# A nanobody against a DUF2267 domain protein

This site asks a binder to cover small hydrophobic patches set among charged side chains, while satisfying backbone groups that would otherwise bond to water. It belongs to a DUF2267 domain-containing protein from Rhodospirillaceae, and the binder is a 114-residue nanobody. All structures and effects on binding here are computed from a model of the interface, not measured.

Target sequence: MSVTGLRVFDETLQLTHSWLKDLMQRLDWDNRQDAYAALRAVLHALRDRMSVDEAAQLGAQLPMLIRGFYYEGWHPAHKPLKERHKAQFFDHVGREMRRDGNFDPEPVVEAVFELLADRVSVGEIDDIKGLLPAELKALWPA

Starting nanobody: QVQLVESGGGLVQVGGSLRLSCVVSGSILSNYIMGWYRQAPGKRREMVADILGSGRAHYAGSVKGRFTISRDNAKKTSYLQMNNVKPEDTGVYYCRLISLDVYWGQGTQVTVSS

Predicted structure:
């Protein structure tokens, strides 16, 4: 029943596991640590390309635990980053995941964008897509 | 376990009004997002409106100013008030719930006639 003895903690754990399982299914991965790294990396790449207000609006719809690592390491003073092309976004994701040059971030980014499109209000997703250049906007599900 | 039951669909005259309801039954998280989508024949299912637990709402551009989404948290119910309906509003309207998982209702038909 209750794992932590506090409902809001139990709920955020359950919801975080649900998001990671969903992401693993989209990627056909069986390693939860890798799914966490992927989710964290893509969220950080998005966050860093948004203004404080935009990043906060997305954060408000994330599960509490996911919001925690979404904010981890955030230095908003110089955001959004000027480096907005797809290749730079992918490079950011790859570095955060600590993967070598043979790693292709595109399927990972697409899967996380699909996850967000399903789990975050569509109005918020449309706002985010409106901030992105066409080549990144195209990675989101229609 | 979790079930979404839509009601209030039917035939409505152009320029008329209709109110859709969606009741959630079963165990859900303390915070959840409710929404309404629609699908016309031959088209993709599209978002109409959604509403957060706080009452903050978002609308598709095609319905803004004409449709209003609301919710009654005590009854776990979402409402879609459709005013000044147009022929392009015809379709099957689906309730959507984002809780532990994403849940859909079976849909309710809305037909706008002249």
């Amino acid at each position: 029943m209750s794992v932590t003895g506090l409902r809001v903690f139990d709920e955020t754990l359950q919801l975080t596991h649900s998001w990671l399982k969903d992401l693993m299914q989209r990627l056909d991965w069986d390693n939860r640590q890798d799914a966490y790294a992927a989710l964290r990396a893509v969220l950080h790449a998005l966050r860093d390309r948004m203004s404080v207000d935009e990043a906060a609006q997305l954060g408000a719809q994330l599960p509490m635990l996911i919001r925690g690592f979404y904010y981890e390491g955030w230095h908003p003073a110089h955001k959004p980053l000027k480096e907005r092309h797809k290749a730079q976004f992918f490079d950011h994701v790859g570095r955060e995941m600590r993967r070598d040059g043979n790693f292709d971030p595109e399927p990972v980014v697409e899967a996380v964008f699909e996850l967000l499109a399903d789990r975050v209000s569509v109005g918020e997703i449309d706002d985010i897509k409106g901030l992105l250049p066409a080549e990144l906007k195209a990675l989101w599900p229609a | 376990q979790v079930q979404l039951v839509e009601s209030g669909g039917g035939l409505v005259q152009v320029g008329g009004s209709l109110r859709l309801s969606c009741v959630v039954s079963g165990s859900i998280l303390s915070n959840y997002i409710m929404g309404w989508y629609r699908q016309a024949p031959g088209k993709r299912r599209e978002m109409v409106a959604d509403i957060l637990g706080s009452g903050r709402a978002h609308y598709a551009g095609s319905v803004k100013g004409r449709f209003t989404i609301s919710r009654d948290n005590a009854k776990k119910t979402s409402y879609l008030q459709m005013n000044n309906v147009k022929p392009e509003d015809t379709g099957v309207y689906y309730c959507r719930l984002i809780s532990l998982d994403v849940y859909w209702g079976q849909g309710t038909q809305v037909t706008v006639s002249s």

Numbering runs sequentially along each chain and follows no antibody scheme.

In the starting model, the binder's CDR1 and CDR3 meet a target helix bearing Glu11, Gln14, Leu15 and Ser18. CDR3 also reaches target Asp118 and Arg119, while CDR2 and the framework cover the adjoining Ser121–Gly123 stretch. Each candidate carries substitutions in the binder and is compared with the working design, the best so far.

## The CDR loops across the site

Binding after Leu29→Tyr/Asp50→Ser is predicted to be far worse than that of the starting design. In CDR1, Leu29 lies against target Glu11 and Leu15. In CDR2, Asp50 rests on target Ser121 and hydrogen-bonds to the Val122 backbone. The candidate has no reliable pose, so its contacts are unknown. Tyrosine may be too bulky or serine too short.

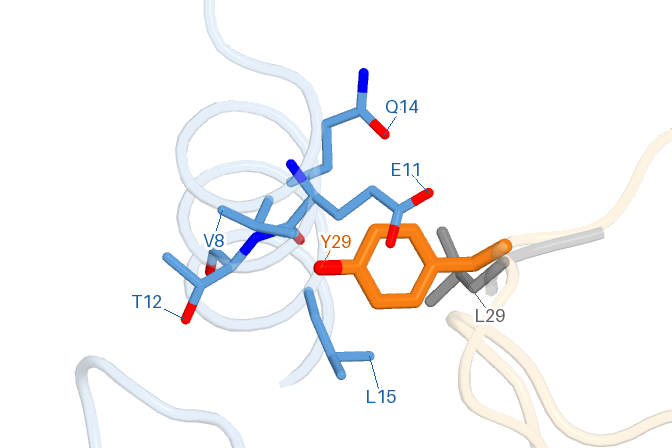
Leu29→Tyr near target Glu11 and Leu15, overlaid on the earlier pose, with the old side chain gray, the new one orange and target residues blue. Only one of the repeated predictions is pictured each time, with dashes for its possible hydrogen bonds; a bond that most other predictions lack is treated as absent in the text.

The computed binding call for Leu52→Arg/Val102→Ala is a large loss. Leu52 in CDR2 contacts target Gln61, and Val102 in CDR3 grazes target Asp118 and Arg119. The model cannot place this candidate with confidence. Burying a long, charged arginine could be costly, as could shrinking the valine, and the pair does not separate the two.

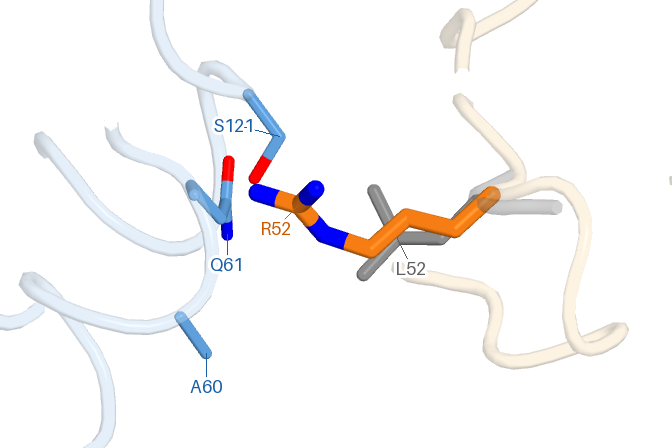
Leu52→Arg beside target Ala60, Gln61 and Ser121, overlaid on the earlier pose.

Once Leu100→Tyr/Val102→Leu is made, the predicted interaction is undermined. Leu100 in CDR3 covers target Gln14 and Leu15, and its backbone hydrogen-bonds to target Ser18 and Arg119, linking both halves of the site. Both replacements add bulk and might displace the loop, but no dependable pose emerges to show this.

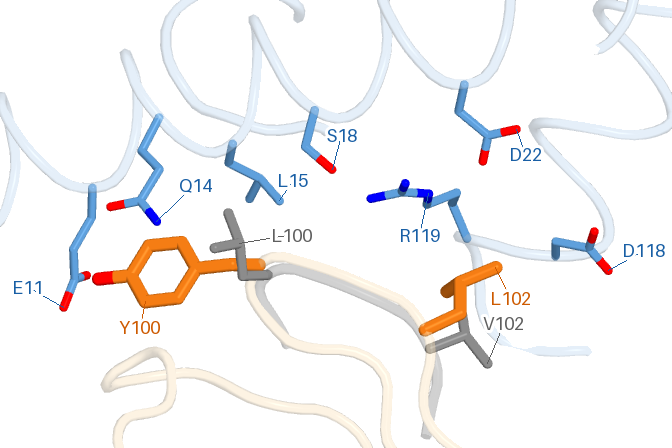
Leu100→Tyr/Val102→Leu with target Gln14, Leu15, Ser18, Asp118 and Arg119.

Modelled binding after Ile33→Tyr/Asp50→His is far poorer than the working design's. Ile33 in CDR1 only skims target Gln61, Arg119 and Ser121. The candidate's placement is uncertain. Two rings may crowd the area around target Ser121, and histidine also gives up the carboxylate that bonds to the Val122 backbone.

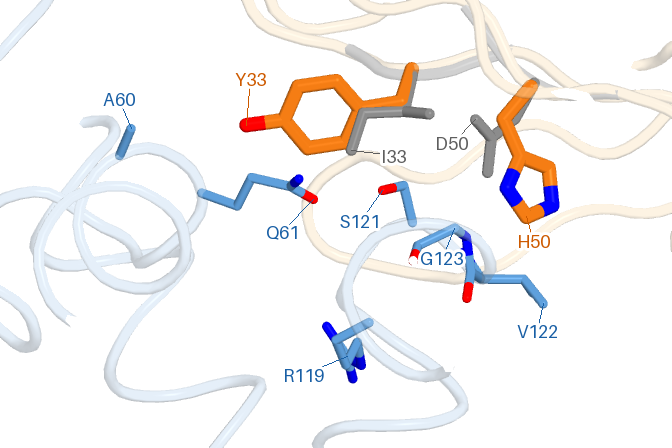
Ile33→Tyr/Asp50→His around target Gln61, Arg119, Ser121 and Val122, overlaid on the earlier pose.

The call for His58→Tyr/Arg96→Gln is a large loss in predicted binding. His58 in CDR2 leans on target Gly123, and Arg96 in CDR3 hydrogen-bonds to the target Asp118 backbone. Glutamine is shorter and uncharged, while tyrosine enlarges a ring already next to the target's main chain. Without a trustworthy pose, either explanation remains possible, and the starting sequence stays the working design.

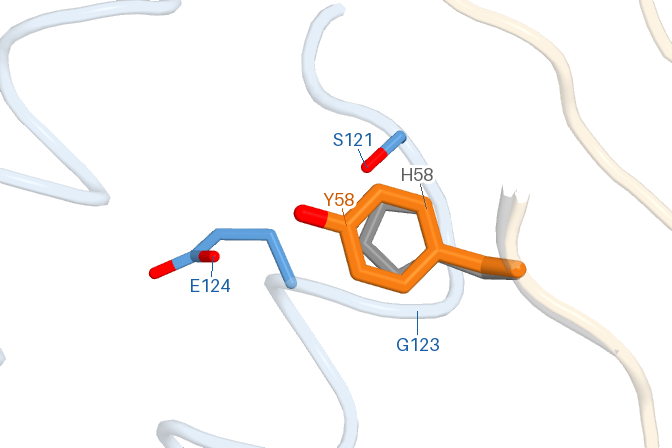
His58→Tyr near target Ser121, Gly123 and Glu124, overlaid on the earlier pose.

## Target Asp118, Val122 and Ser18

Once Arg96→Lys is made, the modelled interaction is strengthened. Lysine keeps the positive charge and the hydrogen bond to the target Asp118 backbone. Nearby, binder Asp101 gains a salt bridge with target Arg119 and binder Val102 settles against Asp118, although framework Tyr37 loses contact with target Val122. The slimmer tip of lysine may let CDR3 sit closer. This candidate becomes the working design.

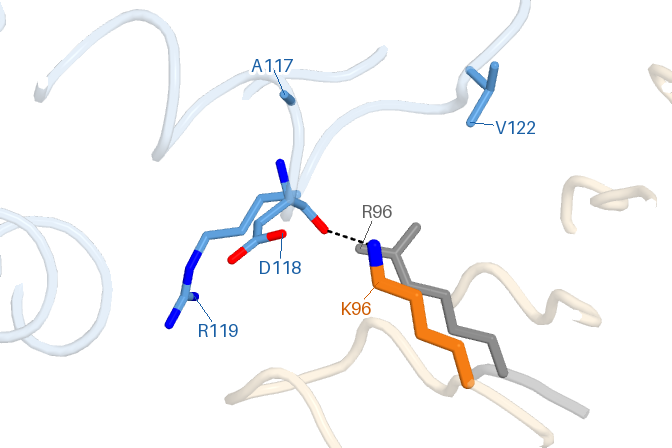
Arg96→Lys with target Ala117, Asp118, Arg119 and Val122.

Binding after Asp50→Ser/Arg56→His is expected to be worse than that of the working design. Ser50 merely brushes target Val122, without aspartate's backbone hydrogen bond or its contact with Ser121. In CDR2, Arg56 has only a glancing contact with target Gln61, and His56 makes no consistent one. The lost hydrogen bond is the likelier cause, though it is not tested alone.

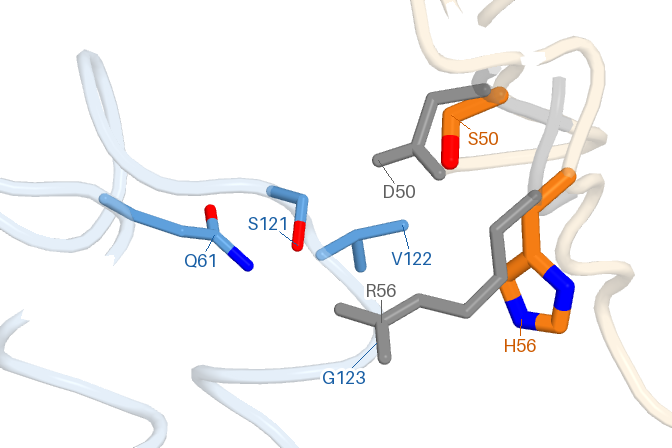
Asp50→Ser/Arg56→His with target Gln61, Ser121, Val122 and Gly123.

For Asp50→Asn/Lys96→Gly, the computed call is a large loss. The pair alters both side chains that bond to the target backbone at Asp118 and Val122, and no credible pose remains. Asparagine keeps aspartate's shape but is a weaker acceptor, while glycine removes the side chain altogether. Their separate costs are unknown.

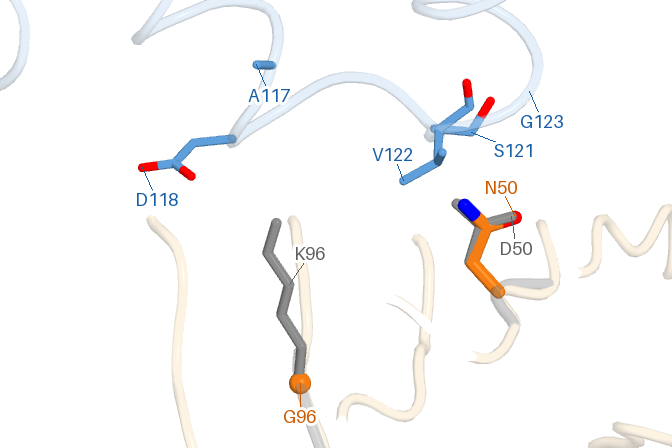
Asp50→Asn/Lys96→Gly near target Asp118, Ser121 and Val122, overlaid on the earlier pose.

With Leu100→Gln, the predicted interaction is weakened. Gln100 retains the backbone hydrogen bond to target Ser18 but loses the one to Arg119, along with the packing against Gln14 and Leu15. This single substitution suggests that a hydrophobic side chain suits the patch around target Leu15 and helps hold the CDR3 backbone in place.

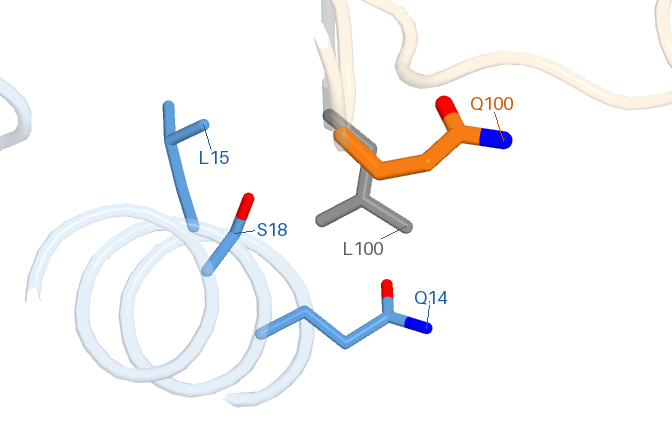
Leu100→Gln beside target Gln14, Leu15 and Ser18.

## CDR1 and the target's Ser121–Gly123 stretch

Binding after Leu29→Ile/Ile33→Leu is predicted to be better than that of the working design. Ile29 preserves the contacts with target Glu11 and Leu15, while Leu33 sits firmly against target Ser121, which isoleucine only skimmed. Binder Asp101 also comes near target Asp22, a potentially repulsive pairing. The closer fit at position 33 plausibly explains the gain, but neither substitution is isolated. Both are carried forward.

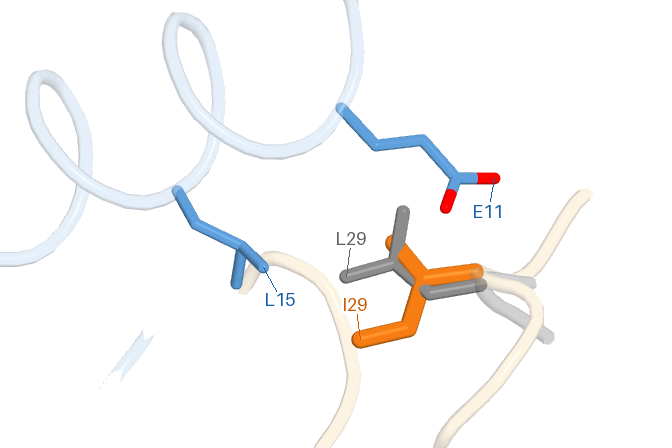
Leu29→Ile against target Glu11 and Leu15.

The modelled binding call for Asp50→Pro is a large loss, and the candidate finds no settled pose. Proline's side chain cannot hydrogen-bond to the target Val122 backbone, and its ring may also distort the binder's strand. This result ties a loss to position 50 alone, without distinguishing those mechanisms.

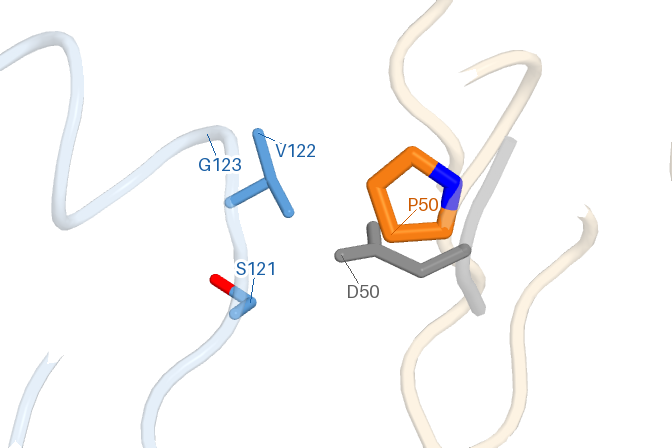
Asp50→Pro beside target Ser121, Val122 and Gly123.

Once His58→Ser/Ile98→Val is made, the computed interaction is greatly strengthened. Ser58 hydrogen-bonds to the target Gly123 backbone where histidine simply rested against it, and Val98 in CDR3 keeps isoleucine's contact with target Arg119. Binder Leu33 now reaches target Val120, and binder Leu52 gains packing against target Gln61 and Ser121. Smaller side chains may let the surfaces close together, though the credit belongs to the pair. This becomes the working design.

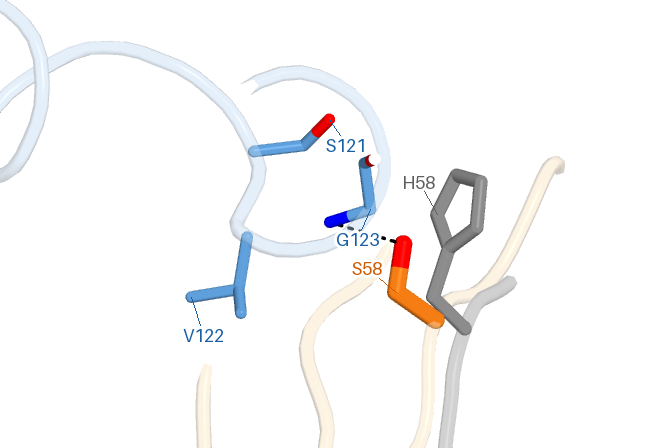
His58→Ser with target Ser121, Val122 and Gly123.

Predicted binding after Ile29→Gln/Leu33→Asn falls below that of the working design. Gln29 stays on target Glu11 and adds a hydrogen bond to Gln14, but leaves Leu15. Asn33 keeps no stable contact where leucine covered target Val120 and Ser121. Binder Leu52, Ser58 and Val102 also lose their holds on target Ser121, Gly123 and Arg119, respectively. The new polar bond apparently cannot repay the lost hydrophobic packing.

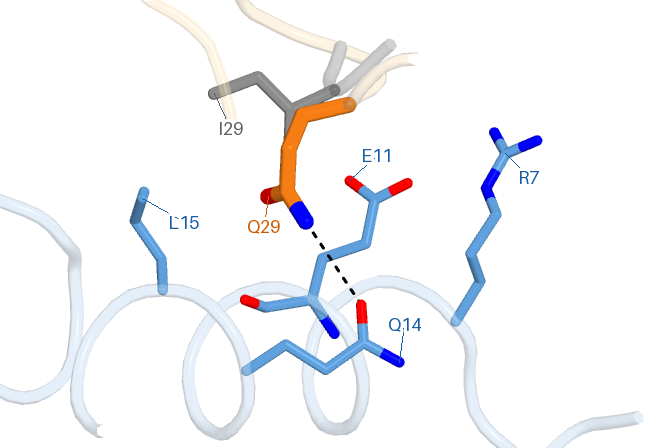
Ile29→Gln with target Arg7, Glu11, Gln14 and Leu15.

The call for Ser58→Glu/Val102→Leu is a large drop in expected binding. Glu58 keeps a hydrogen bond to the target Gly123 backbone, packs there and adds a bond to Ser121. Leu102, however, retains only target Asp118 of valine's partners, losing Arg119. Binder Leu33 also leaves target Val120, and binder Leu52 leaves Ser121. The longer side chains may prop the interface open, outweighing the added bond.

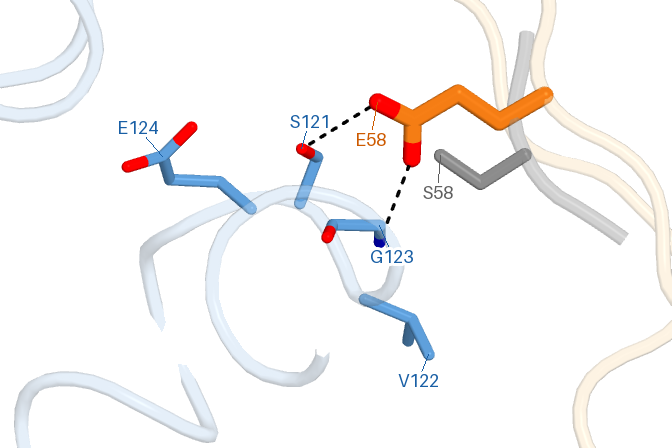
Ser58→Glu with target Ser121, Val122, Gly123 and Glu124.

## The helix face from target Arg7 to Ser18

Once Ser99→Ala/Leu100→Ile is made, the predicted interaction is preserved at about the working design's level. Position 99 in CDR3 only grazes target Leu15 with either residue. Ile100 keeps the packing against target Gln14 and Leu15 and the backbone bonds to Ser18 and Arg119, but no longer packs against Ser18. Binder Lys96 gains a salt bridge with target Asp118. These conservative substitutions appear tolerated, and neither is carried forward.

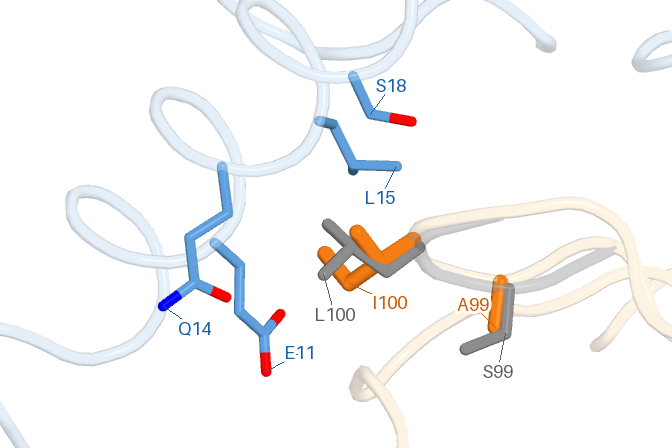
Ser99→Ala/Leu100→Ile beside target Glu11, Gln14, Leu15 and Ser18.

Modelled binding after Ser30→Asp/Leu100→Phe is on par with that of the working design. In CDR1, Ser30 hydrogen-bonds to target Glu11 through its side chain and backbone. Asp30 trades these bonds for a salt bridge with target Arg7 and sits near Glu11's like charge. Phe100 spreads over target Glu11, Gln14 and Leu15 and keeps the backbone bond to Ser18, but loses the Ser18 packing and the Arg119 bond. Gains and losses may cancel, and the working design stands.

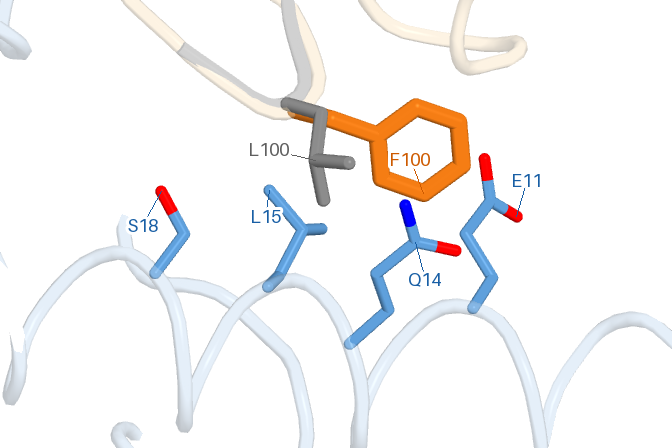
Leu100→Phe against target Glu11, Gln14, Leu15 and Ser18.

## The resulting interface

The best design overall carries Leu29→Ile/Ile33→Leu/His58→Ser/Arg96→Lys/Ile98→Val. It is predicted to bind far better than the start, and its interface is modelled with confidence.

Final nanobody: QVQLVESGGGLVQVGGSLRLSCVVSGSIISNYLMGWYRQAPGKRREMVADILGSGRASYAGSVKGRFTISRDNAKKTSYLQMNNVKPEDTGVYYCKLVSLDVYWGQGTQVTVSS

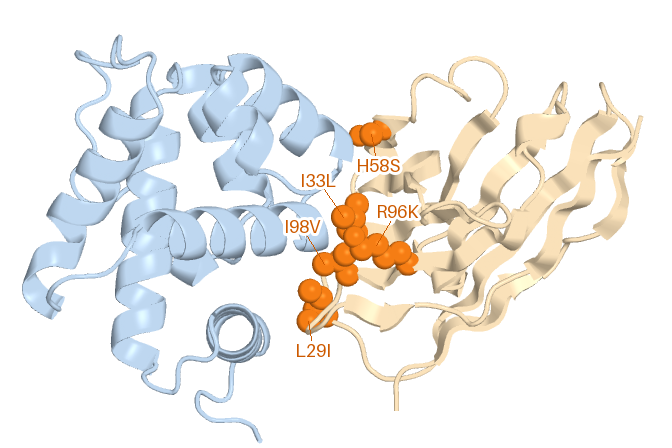
The final complex, with the target pale blue, the binder pale orange and side chains that differ from the start as orange spheres.

## What this target wants

The predictions favor compact polar side chains that bond to the target's backbone: binder Asp50 to Val122, Ser58 to Gly123 and Lys96 to Asp118. Every candidate replacing Asp50 fares worse, although only proline is tried alone. Lysine's advantage over arginine at 96 is the one gain traced to a single substitution.

Around these bonds, the predictions favor modest aliphatic residues: binder Ile29 on target Leu15, Leu33 on Val120 and Ser121, Leu52 on Gln61 and Ser121, and Val98 and Val102 by Arg119. Position 100 prefers a hydrophobe over target Gln14 and Leu15. Leucine serves, and isoleucine and phenylalanine are tolerated in the pairs tried. Binder Ser30 and Asp101 supply polar partners for target Glu11 and Arg119.

The models argue against polar residues at binder position 100 and, with less certainty because the evidence comes from pairs, against polar residues at 29 and 33 or extra bulk at 33, 58 and 102. An added hydrogen bond or salt bridge does not by itself improve predicted binding, particularly when the surrounding packing loosens.